Biochemist: The target is S-methyl-5-thioribose-1-phosphate isomerase, with this sequence: MKTGAVQWVIVGADRICANGDTANKIGTYQLAIAARHHGVRFMVVAPSSTVDMETVDGSQIEIEQRDPGELYGVGGTRTVAEGIAAWNPVFDVTPGELIDAIVTERGVILIPTVASMRAAFGG

The starting nanobody, numbered sequentially along its chain, is: QVQLVESGGGLVQAGGSLKVSCAASGRTSSIGIMAWFRQAPGKEREFVSGINTRGIAVYADSVKGRFTISRDNTKNTVSLQMDSLKPEDTAVYYCAATSPGYYFGFYAKNYDYWGQGTQVTVSS

Computed backbone of the complex, before any changes:
Amino acid sequence: MKTGAVQWVIVGADRICANGDTANKIGTYQLAIAARHHGVRFMVVAPSSTVDMETVDGSQIEIEQRDPGELYGVGGTRTVAEGIAAWNPVFDVTPGELIDAIVTERGVILIPTVASMRAAFGG
Amino acid sequence: QVQLVESGGGLVQAGGSLKVSCAASGRTSSIGIMAWFRQAPGKEREFVSGINTRGIAVYADSVKGRFTISRDNTKNTVSLQMDSLKPEDTAVYYCAATSPGYYFGFYAKNYDYWGQGTQVTVSS
């Protein structure tokens, strides 16, 4: 820990919602919790293309990950060897309230909220 | 309306230091972020550093560790102390300001008010 410096945990993102909720690889949420517990700041660095202002919050991402399971209720899963390996969630969602900054090539958002995300990506 | 006036530019040897300042006047109570941009000949304006009313500062990677931004909210001034200057720091330095928030945009279009610029020249 640097003397007199704020320490940051820095992660990427696969998708950032309109409220700052961030989908990233499994384990990212637990890391954000650990960072908060230890007084370490949590930063998401990602291209602006990962920001999806059409998705209001992370719960929408969790619903999308679970939908393929609904299709397996039909015997078609066996009939469709092409029904592909069951979709296994590879991402978790970190709530925006655990994120201290989002950095993209367009700028830096301190304290992601619906309002600050709209200021950066709204329109 | 807000007016921004820069001062402090000049000629300096590589490795030297220079401080530029910007004073805001007019309807300054709405200014949330004051920032410095720079423009070298033939290039677009690029973000250098910004600071909000709470003193939180953001720096471009190319200047981090060499430049220090500071802000005096009672005088509505922002300053940029530039140390360890390199010839590639040569540019017109512009003061910019925008309404409040926690978003430090890196593009000129993100800022509502602009000064006239001050030339900084770093000789080798």

Structural biologist: All structures and binding changes here come from computed interfaces rather than measurements.

Biochemist: Would Y59M/F104L likely compromise the binder's hold on the target?

Structural biologist: Unlikely; the predicted hold tightens, making this the current lead. In CDR3, L104 keeps phenylalanine's backbone hydrogen bond with target V108 but stops resting against target L110, which binder N52 now meets. Position 59, in CDR2, has no steady target contact before or after. This variant alone cannot tell us which mutation helps.

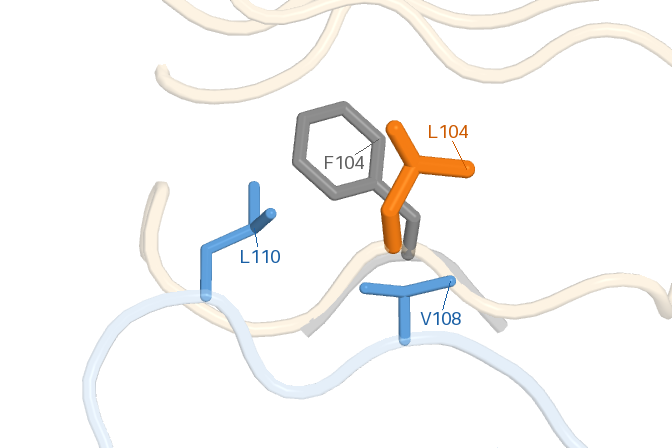
F104L beside target V108 and L110, with the old side chain gray, the new one orange and target residues blue. Each close-up shows one of several predicted models, with close polar atoms joined by dashes; the description keeps to bonds found in a majority of the models.

Biochemist: Will the target be bound less tightly after I33S?

Structural biologist: Yes, far less tightly in the prediction, with no reliable placement of the binder. I33, in CDR1, only grazes target L110. I infer that it supports the binding loops in a way small, polar serine cannot.

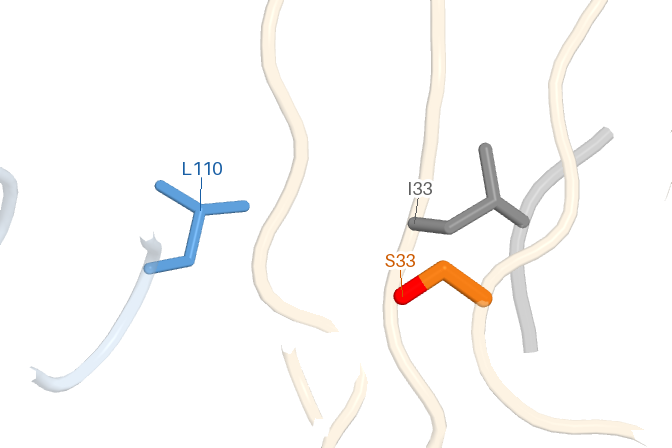
I33S near target L110.

Biochemist: What verdict would you give F106T?

Structural biologist: Strongly unfavourable; predicted binding drops and the pose becomes uncertain. F106, in CDR3, lies along target E105 through V108 and forms a backbone hydrogen bond with R106. Threonine is probably too short to cover that stretch.

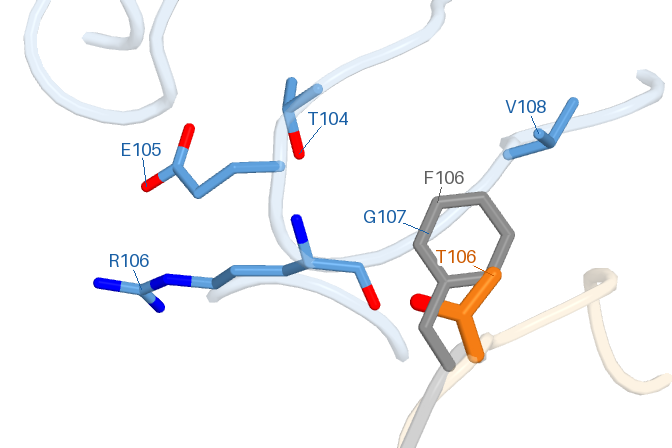
F106T laid onto the lead's pose, with target T104 through V108.

Biochemist: Should I expect Y103L to boost binding?

Structural biologist: No, expect a steep decline, without a convincing pose. Y103, in CDR3, sits against target G107, V108, I109 and A120 and hydrogen-bonds to the R106 backbone. Leucine lacks both the broad ring and the hydroxyl, and either could matter.

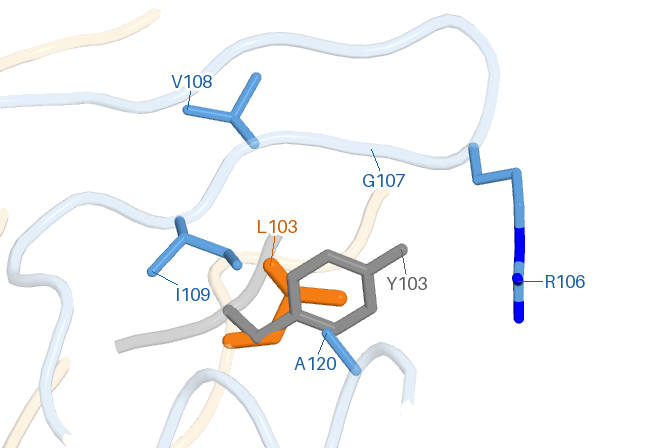
Y103L with target R106 through I109 and A120.

Biochemist: Does L104F weaken or strengthen the association?

Structural biologist: Neither, as modelled, so the lead keeps leucine. The restored phenylalanine retains the backbone bond to target V108 and regains target L110, while binder N52 loses it. This suggests that Y59M supplies the earlier gain, although the contacts don't explain how.

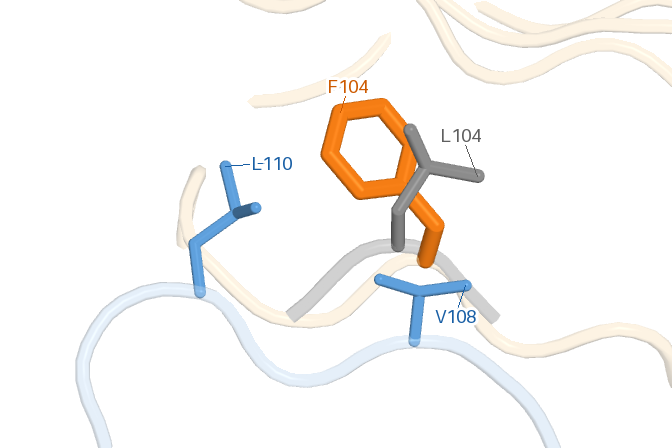
L104F beside target V108 and L110.

Biochemist: Would G55E likely compromise the hold?

Structural biologist: Unlikely; it probably stays about the same, and the lead stands. G55, in CDR2, brushes target K2, whereas glutamate finds no lasting partner. Binder R54 also comes near the like-charged target R41, with no evident net cost.

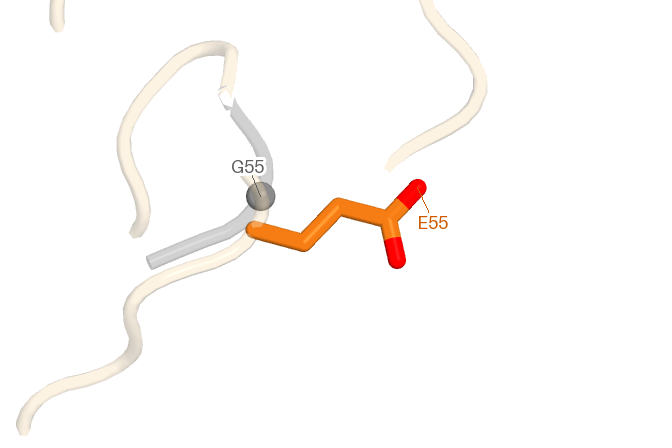
G55E, with no target residue close enough to be drawn.

Biochemist: Will the target be bound less tightly after I33M/L104F?

Structural biologist: Yes, much less tightly by prediction. M33 loses isoleucine's light touch on target L110, while F104 keeps its bond to V108 and gains L110. Binder N52 leaves L110, and binder Y102 leaves target S116. Since L104F alone is neutral, I33M is the likely cause; flexible methionine may not reproduce isoleucine's branched shape.

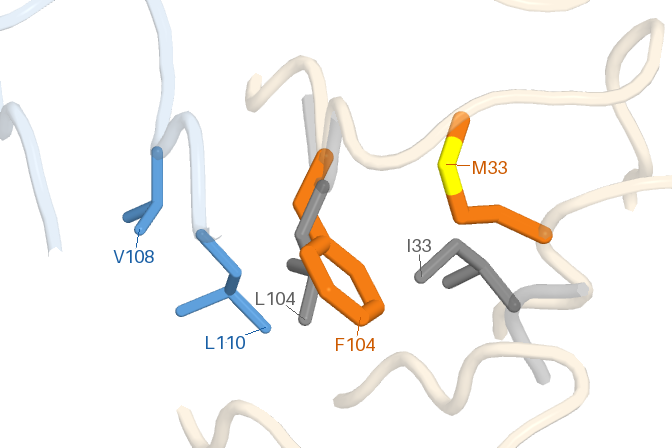
I33M/L104F with target V108 and L110.

Biochemist: What is your verdict on Y102Q?

Structural biologist: Favourable; predicted binding rises, and this becomes the current lead. The CDR3 residue keeps its backbone hydrogen bond with target L110, but trades contact with A115 and S116 for I111. Binder Y103 now also reaches target A119. The slimmer glutamine may let its neighbour settle more fully against that helix.

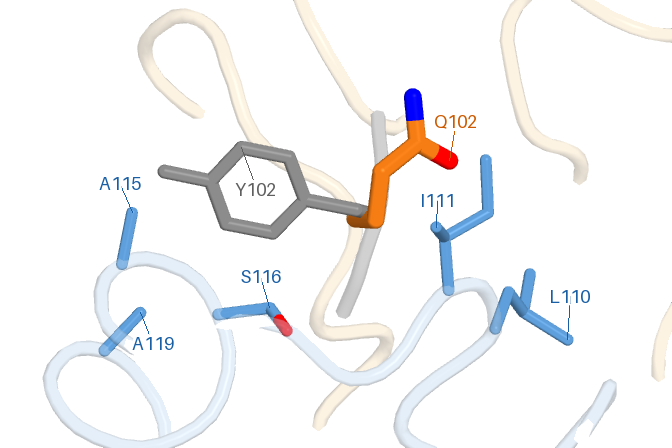
Y102Q with target L110, I111, A115, S116 and A119.

Biochemist: Should I expect a boost from L104A?

Structural biologist: No, expect a large decline and an unreliable pose. In the current lead, L104 both bonds to the target V108 backbone and rests against L110. Alanine could still make that bond, so the position seems to need hydrophobic bulk, which leucine and phenylalanine both supply.

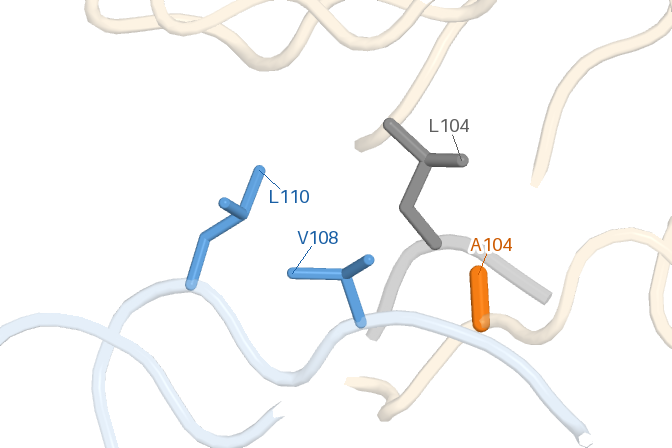
L104A laid onto the lead's pose, with target V108 and L110.

Biochemist: Does Y103R/F106L weaken or strengthen the association?

Structural biologist: It weakens it greatly in the prediction, leaving the binder's position unresolved. It removes both the ring against target G107 through I109, A119 and A120 and the ring along E105 through V108. Arginine plausibly suits its largely nonpolar patch poorly, but the two effects cannot be separated.

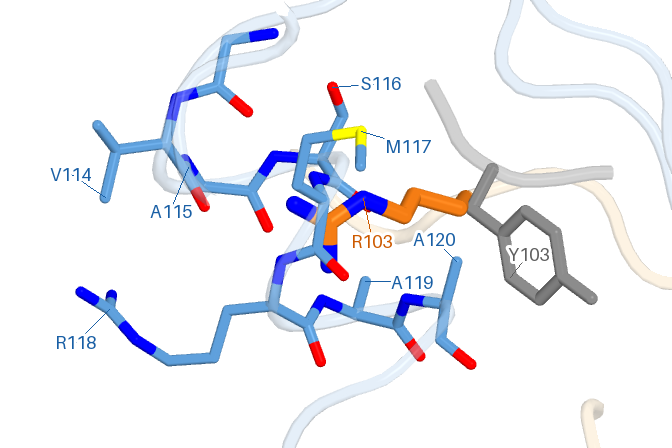
Y103R laid onto the lead's pose, with target T113 through A120.

Biochemist: Would Y103L likely compromise the hold now that Q102 is present?

Structural biologist: Yes, likely severely, again with no dependable pose. Tyrosine now spans target A119 as well as its earlier partners, and still bonds to the R106 backbone. Hydrophobicity alone seems insufficient beside either residue at 102.

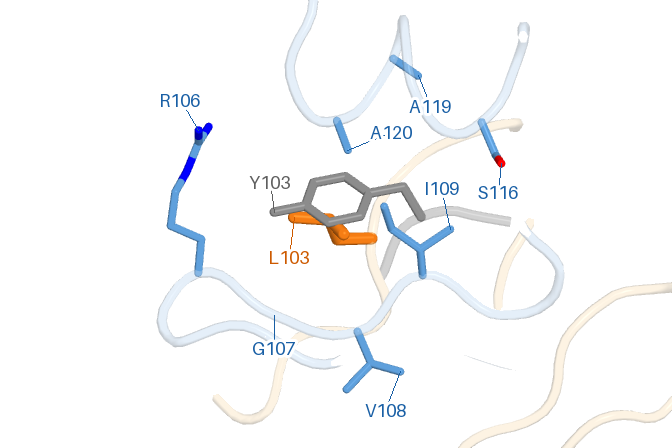
Y103L with target R106 through I109, S116, A119 and A120.

Biochemist: Will the target be bound less tightly after the binder mutation N110Y?

Structural biologist: Yes, far less tightly as computed. This CDR3 asparagine just skims target R106. Tyrosine adds only glancing contact with A119 and A120, while binder F106 loses target E105. The larger ring may disturb the loop's fit.

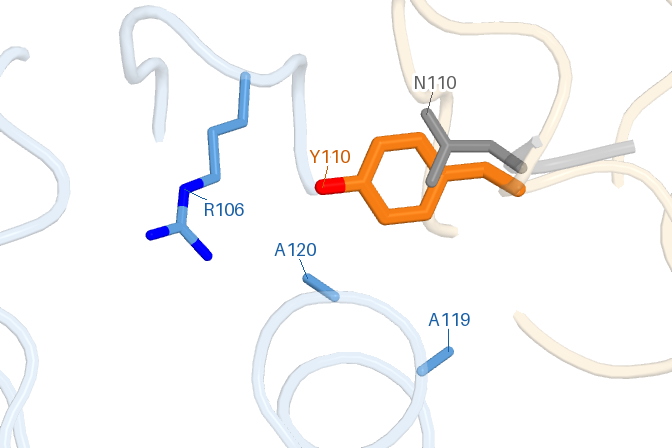
N110Y with target R106, A119 and A120.

Biochemist: What verdict would you give Y103S?

Structural biologist: Very unfavourable; predicted binding falls and no clear pose emerges. Serine keeps a hydroxyl, but is probably too short to reach the target R106 backbone or cover the surface between V108 and A120 as tyrosine does.

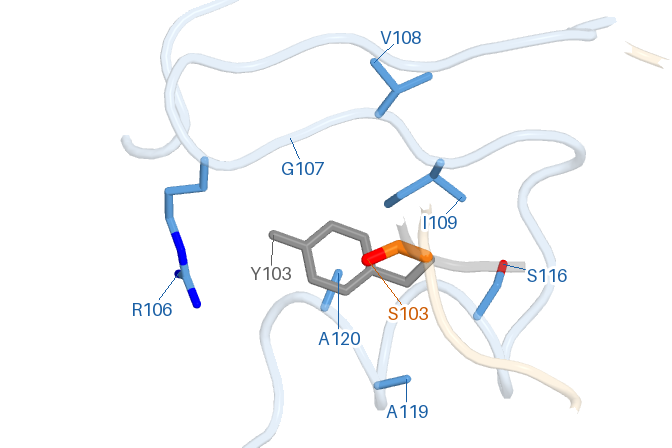
Y103S with target R106 through I109, S116, A119 and A120.

Biochemist: Should I expect V58A to boost binding?

Structural biologist: No, expect a sharp decline. V58, in CDR2, nestles against target V108, which alanine scarcely reaches. That small hydrophobic contact appears to matter a great deal.

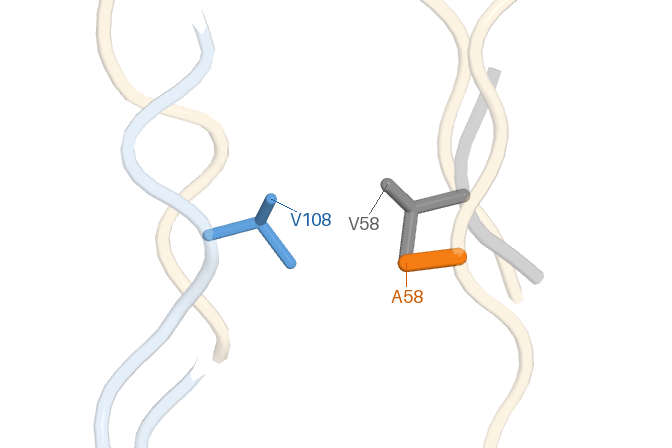
V58A beside target V108.

Biochemist: Does I56L weaken or strengthen the association?

Structural biologist: It weakens it, by prediction. I56, in CDR2, lightly touches target R41 and L110, while leucine keeps only R41. The two are the same size, so the position of the branch probably matters.

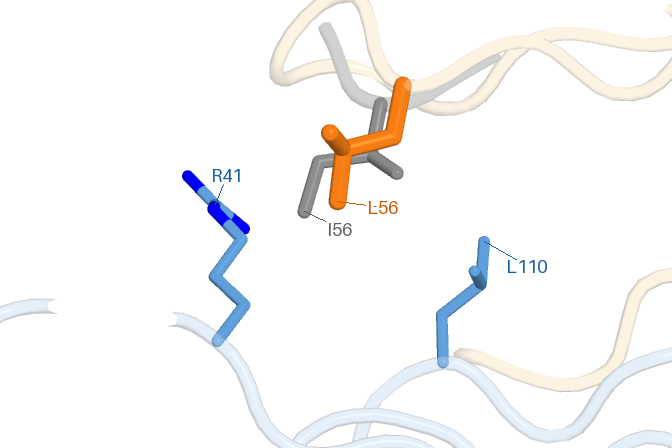
I56L with target R41 and L110.

Biochemist: Would I33Y likely compromise the hold?

Structural biologist: Yes, likely by a lot, and the binder cannot be placed with confidence. Isoleucine's slight contact with target L110 hardly explains that. With serine, methionine and tyrosine all faring badly, I suspect its exact shape supports the neighbouring loops.

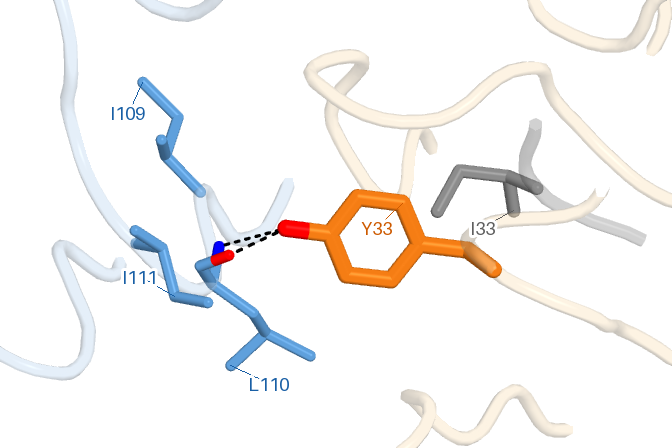
I33Y with target I109, L110 and I111.

Biochemist: Will the target be bound less tightly after Y103W?

Structural biologist: Yes, less tightly in the prediction, though the penalty is milder than with leucine or serine. Tryptophan covers tyrosine's patch and leans on target R106, but loses the hydrogen bond to its backbone. I infer that an aromatic ring preserves the pose and tyrosine's hydroxyl adds to it.

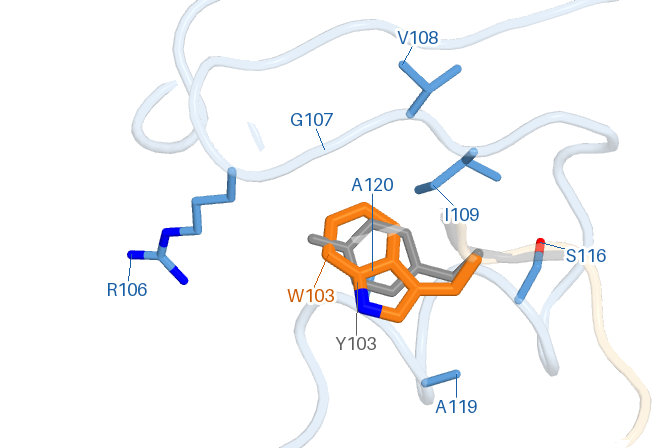
Y103W with target R106 through I109, S116, A119 and A120.

Biochemist: Which design comes out best overall?

Structural biologist: The Y59M/Y102Q/F104L variant, predicted to bind far better than the start, with a moderately confident interface. Its sequence is: QVQLVESGGGLVQAGGSLKVSCAASGRTSSIGIMAWFRQAPGKEREFVSGINTRGIAVMADSVKGRFTISRDNTKNTVSLQMDSLKPEDTAVYYCAATSPGQYLGFYAKNYDYWGQGTQVTVSS

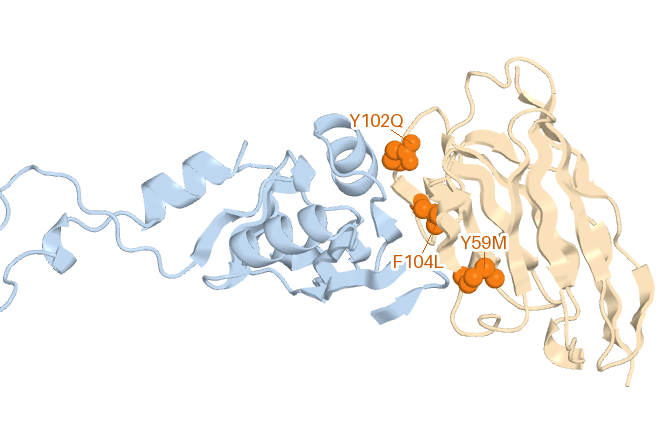
The final complex, with the target pale blue, the binder pale orange and side chains that differ from the start as orange spheres.

Biochemist: What does this target want from a binder?

Structural biologist: The predictions favour a CDR3 running along target E105 through I111, with backbone hydrogen bonds from binder 102, 104 and 106 to target L110, V108 and R106, respectively. They favour tyrosine at 103, bridging that segment and the helix at A119 and A120, and phenylalanine at 106. Position 104 takes leucine or phenylalanine, and glutamine does better than tyrosine at 102.

Around that core, they favour the branched side chains of binder I33, I56 and V58, and probably methionine at 59, while 55 tolerates glutamate. Binder N52 meets target L110 and binder Y107 meets target R106, but neither is varied; nor is binder R54, which sits near the like-charged target R41. The predictions argue against shrinking binder 58, 103, 104 or 106, putting a bulky ring at binder 110, or treating I33 as free to change because its target contact is slight.